# Reworking an antibody Fv against archaeal adenosylmethionine decarboxylase

The starting design is an antibody Fv modelled on adenosylmethionine decarboxylase from Archaea, with its heavy domain (VH) along a short target helix and its light domain (VL) beside it.

Target sequence: MNGQHFILDAVCGTEERAKLDDEKLMQKVLSELPDVIKMNKLAAPFIVRGAEHNPGLTGVAIIETSNIVLHTFTETGKFSLDIFSVRQIDEEKVLEYMREKFNFKILRRNMFERL

Starting design: VH: QVQLPESGPRLVKPSETLSLTCSVSGESVDGRYARNTWIRQHPGKGLEWIGNIYYRGLTLYSPSLKTRLTISIDTSKNQFYLRLNSATAADTAVYYCARRSSSSSDSSSGNHGMDVWGQGTTVTVSS VL: DIVMTQSPLSLPVTPGEPASISCRSSQSLDDDDYFKYLDWYLQKPGQSPQLLIYLVSKRASGVPDRFSGSGSGTYFTLKISRVEAEDVGVYYCMQTSFDGSTFGQGTKVEIK

Backbone model:
Amino acid sequence: MNGQHFILDAVCGTEERAKLDDEKLMQKVLSELPDVIKMNKLAAPFIVRGAEHNPGLTGVAIIETSNIVLHTFTETGKFSLDIFSVRQIDEEKVLEYMREKFNFKILRRNMFERL
Amino acid sequence: QVQLPESGPRLVKPSETLSLTCSVSGESVDGRYARNTWIRQHPGKGLEWIGNIYYRGLTLYSPSLKTRLTISIDTSKNQFYLRLNSATAADTAVYYCARRSSSSSDSSSGNHGMDVWGQGTTVTVSS
Amino acid sequence: DIVMTQSPLSLPVTPGEPASISCRSSQSLDDDDYFKYLDWYLQKPGQSPQLLIYLVSKRASGVPDRFSGSGSGTYFTLKISRVEAEDVGVYYCMQTSFDGSTFGQGTKVEIK
């Protein structure tokens, strides 16, 4: 079985930018995404706020043999989602979930084979 | 109970700046999911969106007014403002402020409509 | 800019009868590029506008269930199942997109 790495870069409009600074929302997203990709969480998500000159959030979901990382950039309205899994990632379900939580334009998305 | 009285001069001379204040009571003007909106209605016409100001002072302006328009916020007074430079007779209207409440039950989507409106204030631009 | 076109512009009604107002957008409001929001507002005579419907079909607090919204893509409808005298006024649709909001031109509902 081949592992995969999914990359999503996106931009939210002004209406949505407050979401990118909401630690509770990021915690919810990183707690729920493992279920979307059918992986078991090993710990609660770890979330840190960026420095004042680089405002935004960084969060990590630590899951069985896998991880999810979400970066948000509140000045530009951008976010970057990385999912590494030892299993196949259902890209469309990930996008469907992210569309439920955020309203965004896709800047780039890629799926890479791993392992 | 959230209230949004508008205030400012009712008469503005052509070429001068139209300035209005919306005072917000009952919740914070800069709550994370609040949207503070200006809307106007010309005599006998429909509603026209002017612009929004959000959390941390982010703005979104109507393209037709953008070059003359400034919307700003003062968190210490819990107010937000409209400034429209170089006024003309075409700016004569009733001006409303409106808000999306910062504590909507659909906060995860962030898309509740404008559920609070001021009473409106008439501004006439004439010599 | 996304243009919102309402039809009809004037709607005489008889109390107790149904009424329907449409709103057409110049672009799809639910394509994959960016989801755009659709609200309905009522401005009763001499009053400020009030929110009726948001997210196409969700009634705002205190709005009677005789009001319903539906639609997708470029075509949206507000229905009043049984018009009452208090429902007179001007109805507006409004979209909110990446670049801002635009209202329809309004539909005046009045008693025949």

Numbering runs sequentially along each chain, without an antibody numbering scheme. The VH loops meet the target from T14 to D22, including the acidic E15 and D21. The VL loops reach target C12 and G13, R99, and the stretch from N103 to K105.

All structures and binding effects here are computed, and none of these antibodies has been made or tested. Each round applies replacements to the parent sequence, meaning the best design so far, and is compared with it.

## Round 1: VL F35→E

VL F35, in CDR-L1, hydrogen-bonds to target N103 through its backbone. What happens when an acid replaces the ring?

Predicted binding is essentially unchanged, and the parent sequence stays. The backbone bond survives, as suits a contact that needs no particular side chain. Hydrogen bonds from VH Y54 to target E15 and from VL Y37 to target E16 disappear at no evident cost.

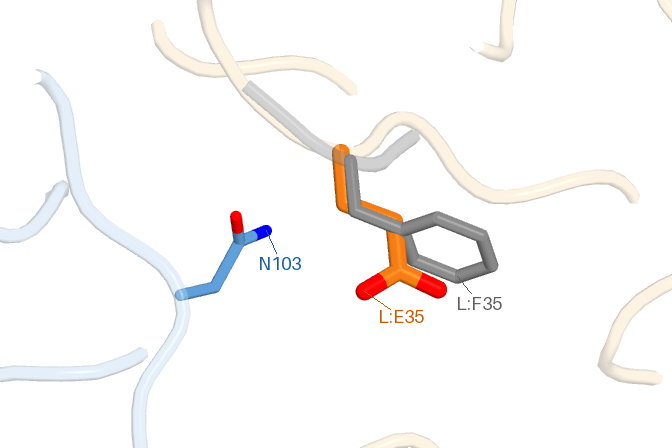
VL F35→E beside target N103, with the old side chain gray, the new one orange and target residues blue. In every panel, a dashed line is a polar contact in that particular model; some don't hold up in repeat predictions, and the text doesn't count them.

## Round 2: VH Y54→D

VH Y54, in CDR-H2, lies against target T14 and E15 and hydrogen-bonds to E15. Can aspartate take its place?

The variant scores far below the parent sequence and is dropped. VH D54 holds no lasting contact with the target, and new VL contacts with target R99 and E15 do not compensate. Losing the ring's packing is the likely cause, perhaps aggravated by an acid near target E15.

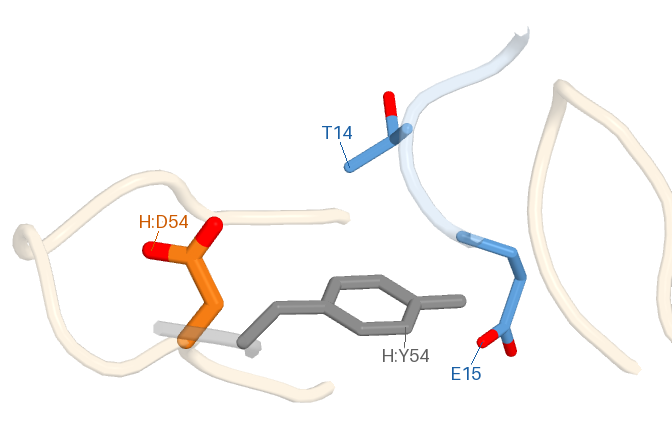
VH Y54→D with target T14 and E15.

## Round 3: VH R56→K/G110→S

VH R56 forms a salt bridge with target D21 but lies close to the positive target R49. VH G110, in CDR-H3, only grazes target E15 and E16. How do lysine and serine fare?

The pair ranks higher and becomes the parent sequence. VH K56 keeps the salt bridge without the close approach to R49, while VH S110 hydrogen-bonds to target K19. Less repulsion, the added bond or both could explain the gain.

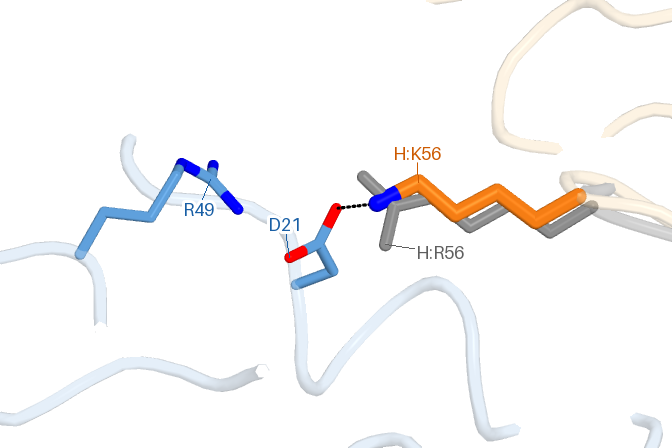
VH R56→K with target D21 and R49.

## Round 4: VH S110→H/VL F98→L

VH S110 bonds to target K19, and VL F98, in CDR-L3, rests on target C12, G13 and K105. What follows from histidine at the first site and leucine at the second?

Predicted binding is reduced, so neither is kept. VH H110 loses the K19 bond and merely brushes target R99. VL L98 still meets G13 and K105 but no longer covers C12. Either loss could be responsible.

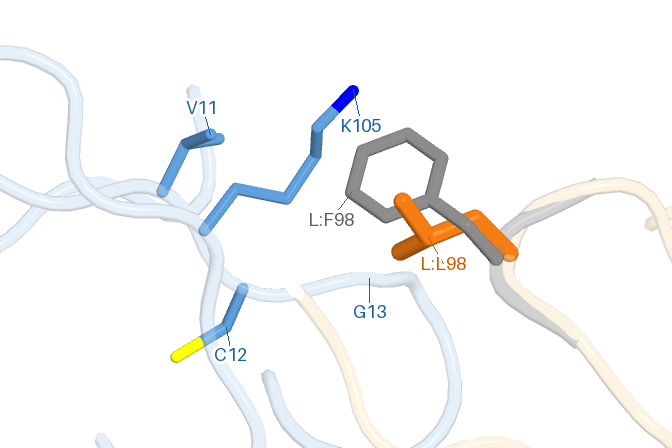
VL F98→L with target V11, C12, G13 and K105.

## Round 5: VH Y33→E/VL F98→Y

VH Y33, in CDR-H1, lies across target A18, K19 and D22 and hydrogen-bonds to D22. VL F98 covers target C12, G13 and K105. What if the tyrosine becomes an acid and the phenylalanine gains a hydroxyl?

This design ranks far lower and is discarded. It cannot be placed on the target with confidence, so there are no new contacts to interpret. Exchanging a packed ring for an acid near target D22 is a plausible cause, though the hydroxyl may contribute too.

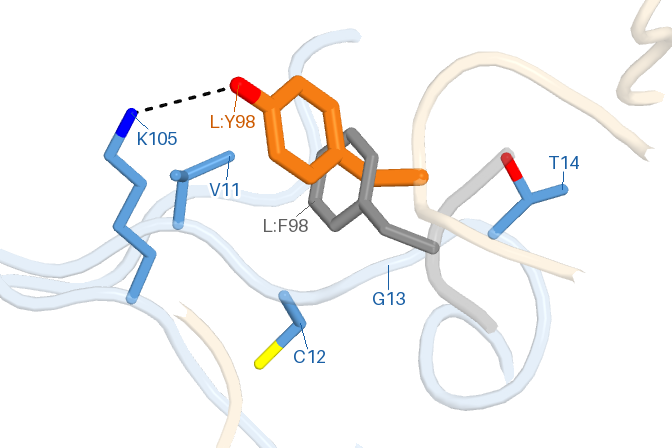
VL F98→Y with target V11, C12, G13, T14 and K105.

## Round 6: VH R100→K

VH R100, in CDR-H3, forms a salt bridge with target E15. Does it matter which base supplies the charge?

Lysine scores above arginine and is carried forward. The salt bridge persists while the surroundings adjust: VH R32 bonds to the backbone of target A18, VH S107 packs against target L25, and VH S110 bonds to target E16. VH Y54 loses its hydrogen bond to E15. The smaller charged group may let the loops settle more closely.

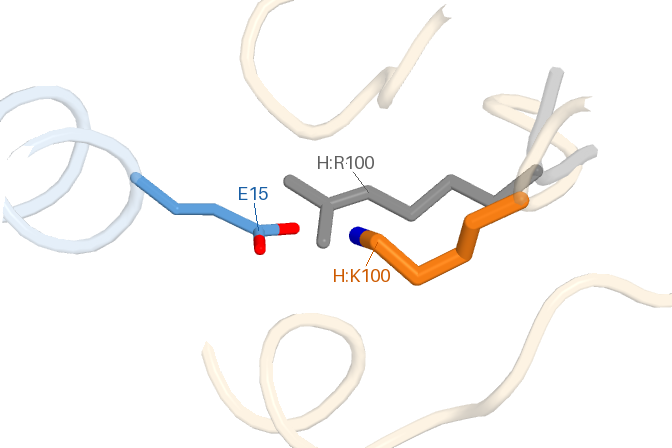
VH R100→K with target E15.

## Round 7: VH Y54→F/VL Y37→R

VH Y54 now only packs against target T14 and E15, while VL Y37 hydrogen-bonds to target N103. What comes of removing the first residue's hydroxyl and making the second an arginine?

Predicted binding is improved, and both replacements enter the parent sequence. VH F54 preserves the packing, whereas VL R37 gives up the N103 bond and only skims target E15. VH R32 now packs against target D21, and VH L60 against target T14. A snugger fit or extra positive charge near E15 might help, but neither replacement can be credited separately.

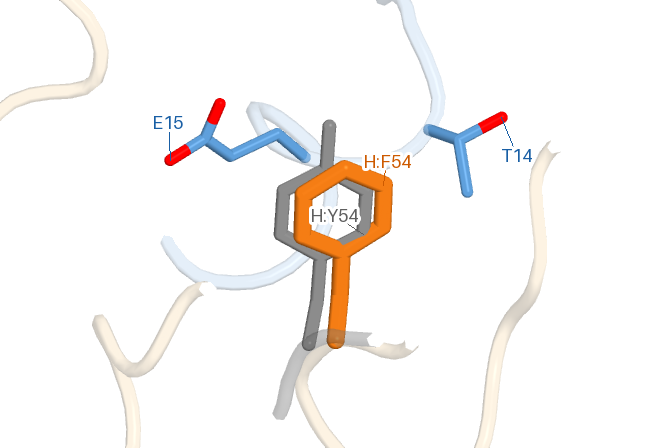
VH Y54→F with target T14 and E15.

## Round 8: VH F54→W

VH F54 sits on target T14 and E15. How does a larger aromatic side chain do there?

It scores far below phenylalanine, which stays. VH W54 touches the same residues, but VH R32 stops packing against target D21 and VH L60 leaves T14. The bulkier indole may disturb the seating of its neighbours, although these losses alone hardly explain so large a drop.

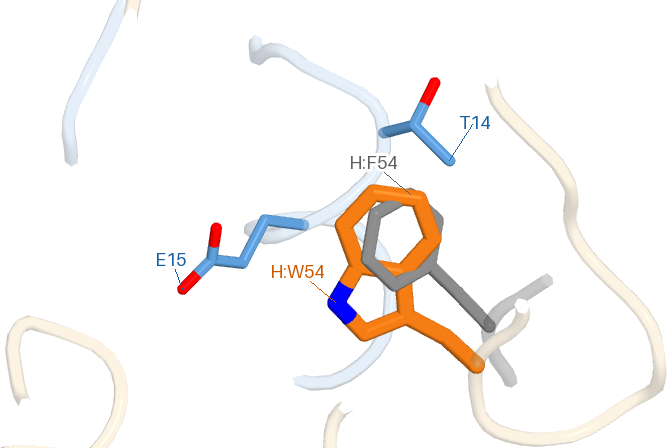
VH F54→W with target T14 and E15.

## Round 9: VL D33→G/F98→L

VL D33 lies against target K105, and VL F98 now spans target V11, C12, G13 and K105. What is the effect of shrinking both?

The variant ranks lower and is set aside. VL G33 trades the K105 contact for a backbone bond to target R99, VL L98 retains only G13, and VH R32 loses its packing on target D21. As in round 4, leucine covers less surface than the ring, but removing an acid beside K105 could also matter.

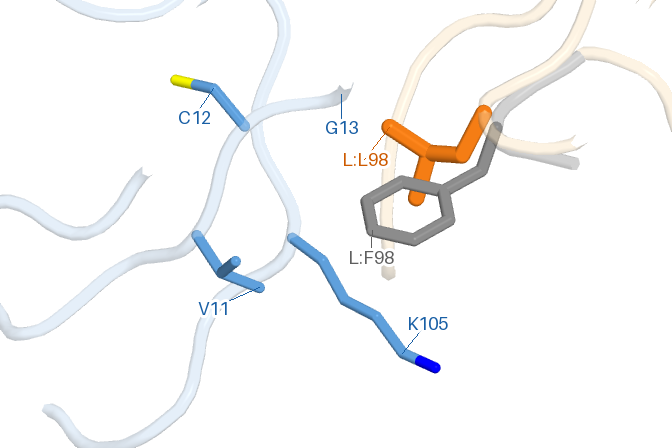
VL F98→L with target V11, C12, G13 and K105.

## Round 10: VL F35→L

VL F35 still meets target N103 through a backbone hydrogen bond. What does an aliphatic side chain change?

The design ranks about level with the parent sequence, which is retained. The backbone bond is again intact. With glutamate and leucine both tolerated, this side chain appears to contribute little.

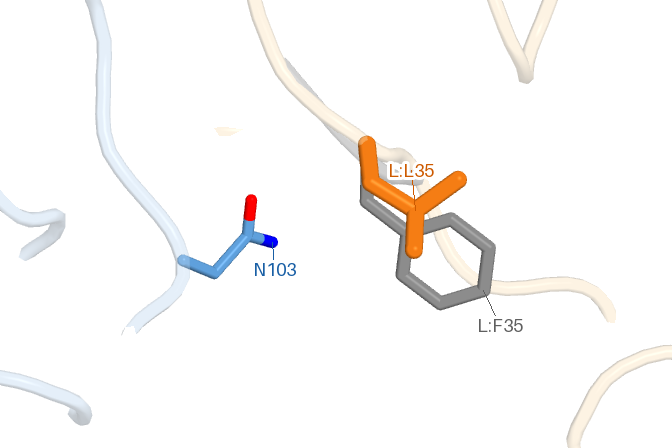
VL F35→L with target N103.

## Round 11: VH Y55→S

VH Y55 packs against target A18 and D21 and hydrogen-bonds to D21. Can serine's hydroxyl do the same job?

Predicted binding is reduced, and tyrosine stays. VH S55 scarcely reaches A18 and loses D21. VH R32 also loses its bond to the A18 backbone and its packing on D21, and VH L60 leaves target T14. The ring probably both covers the helix and carries the hydroxyl within reach of the acid.

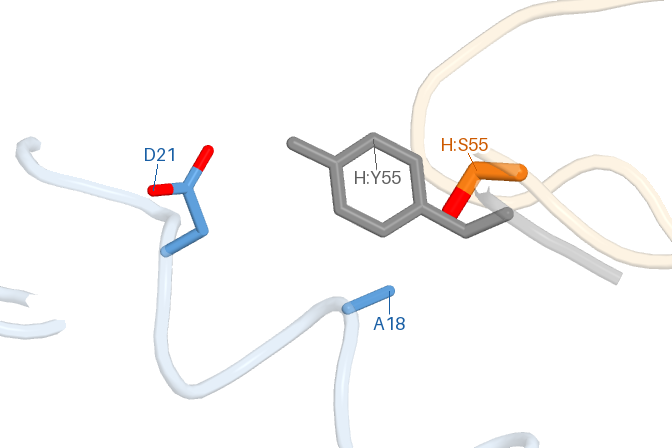
VH Y55→S with target A18 and D21.

## Round 12: VH F54→I

VH F54 presents a flat ring to target T14 and E15. Is a branched hydrophobic side chain equivalent?

Isoleucine ranks far lower and is not adopted. It still touches both residues, but packing is lost between VH R32 and target D21 and between VH R35 and target E15. Together with the tryptophan result, this suggests that shape matters here beyond hydrophobicity.

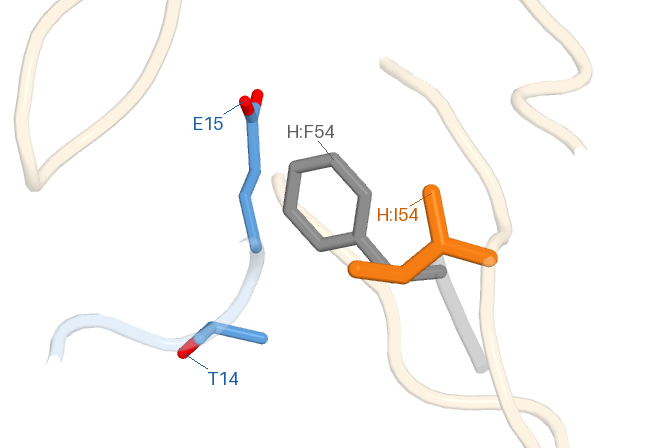
VH F54→I with target T14 and E15.

## Round 13: VH Y33→L/VL D32→Q

VH Y33 covers target A18 and K19 and bonds to target D22. VL D32 bonds to target R99 through its backbone. How do leucine and glutamine compare?

The pair scores far below the parent sequence and is dropped. VL Q32 keeps the backbone bond, but VH L33 has no stable target contact, and VH R32 loses its salt bridge with target D21. The contacts point toward the missing tyrosine, though losing an acid near R99 may add to the cost.

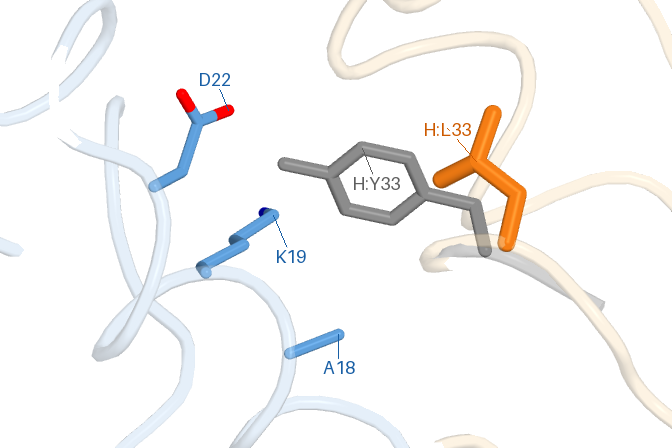
VH Y33→L with target A18, K19 and D22.

## Round 14: VH F54→S/L60→F

VH F54 rests on target T14 and E15, and VH L60 also touches T14. Can the ring move from one position to the other?

Predicted binding is greatly reduced, and the parent sequence stands. VH F60 meets T14, but VH S54 makes no consistent contact. Among other shifts, VH L58 leaves T14, VL D33 leaves target K105, and VH K56 nears target R49. A ring at position 60 apparently cannot stand in for one at 54.

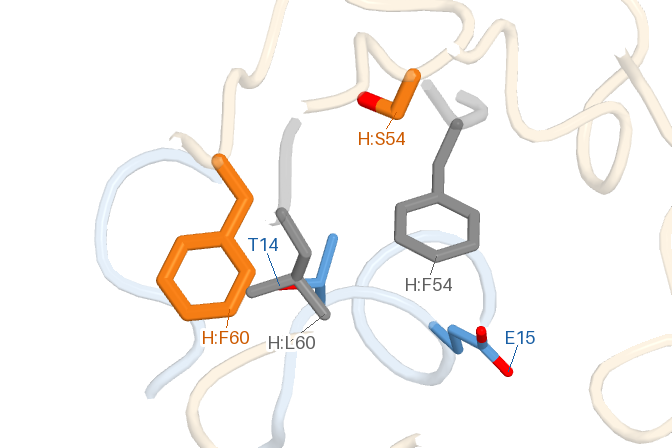
VH F54→S/L60→F with target T14 and E15.

## Round 15: VH F54→Y/L58→A

VH F54 packs against target T14 and E15, and VH L58 against target T14 and R17. What happens when the hydroxyl returns and the leucine is trimmed?

The variant scores about the same and is not carried forward. VH Y54 keeps the packing, while VH A58 makes only glancing contact. VH K56 approaches target R49, and the packing gained in round 7 disappears, so those details seem not to be decisive. Unless the replacements offset each other, either ring serves and the leucine is dispensable.

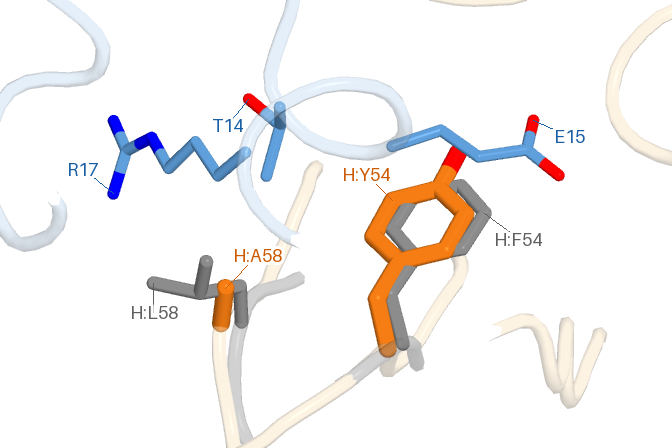
VH F54→Y/L58→A with target T14, E15 and R17.

## Round 16: VH Y33→E/Y55→S

VH Y33 covers target A18 and K19 and bonds to D22, while VH Y55 covers target A18 and D21 and bonds to D21. What results from replacing both tyrosines?

The design ranks far lower and is discarded. VH E33 finds no lasting contact, and VH S55 hardly reaches A18. VH R32 loses its packing on A18 and D21, and its salt bridge moves from D21 to D22. VH Y55→S alone cost less on the same parent sequence, which implicates VH Y33→E in the further drop.

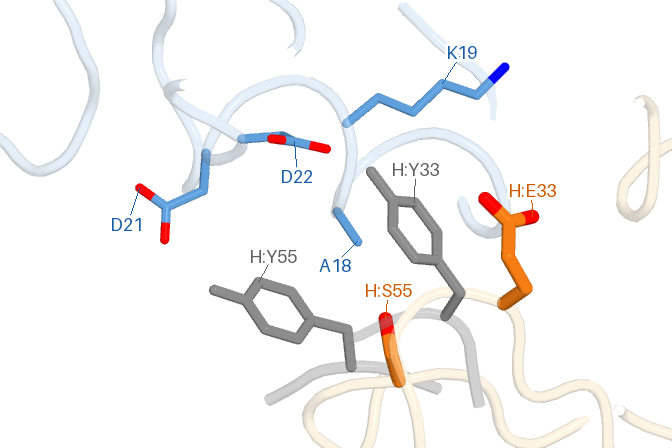
VH Y33→E/Y55→S with target A18, K19, D21 and D22.

## The final design and what the target favors

The best design comes from round 7 and carries VH Y54→F/R56→K/R100→K/G110→S with VL Y37→R. It ranks far higher than the start, and its predicted interface is confident.

Final design: VH: QVQLPESGPRLVKPSETLSLTCSVSGESVDGRYARNTWIRQHPGKGLEWIGNIFYKGLTLYSPSLKTRLTISIDTSKNQFYLRLNSATAADTAVYYCARKSSSSSDSSSSNHGMDVWGQGTTVTVSS VL: DIVMTQSPLSLPVTPGEPASISCRSSQSLDDDDYFKRLDWYLQKPGQSPQLLIYLVSKRASGVPDRFSGSGSGTYFTLKISRVEAEDVGVYYCMQTSFDGSTFGQGTKVEIK

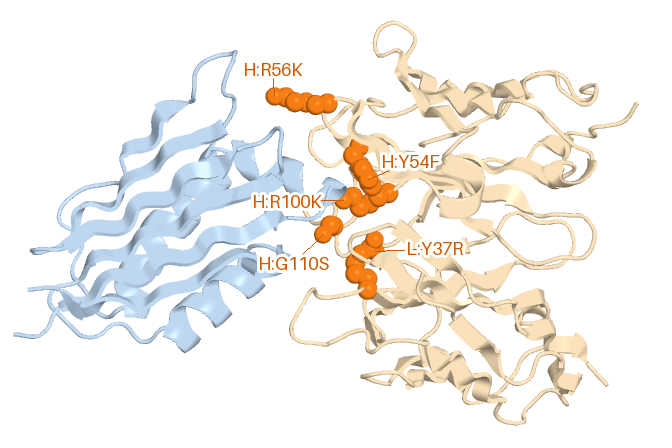
The whole final complex, with the target pale blue, the binder pale orange and side chains that differ from the start as orange spheres.

The predictions favor aromatic rings along the target helix. VH 54 suits phenylalanine or tyrosine over target T14 and E15, while VH 33 and VH 55 suit tyrosines that pack around target A18 and bond to D22 and D21, respectively.

They also favor positive charge at the target's acids, with VH R35 and K100 facing E15 and VH R32 and K56 facing D21. Lysine is preferred at VH 100, whereas VH K56, VH S110 and VL R37 have support only from paired replacements.

On the VL side, F98 over target V11 to G13 and K105 appears worth keeping, though it was never changed alone. VL Y34 lies along target N103 to K105 but was not varied. VL 35, and probably VH 58, allow more freedom.

The predictions argue against larger, branched, small or acidic side chains at VH 54, and against giving up either helix-facing tyrosine at VH 33 or VH 55, especially for an acid near target D22.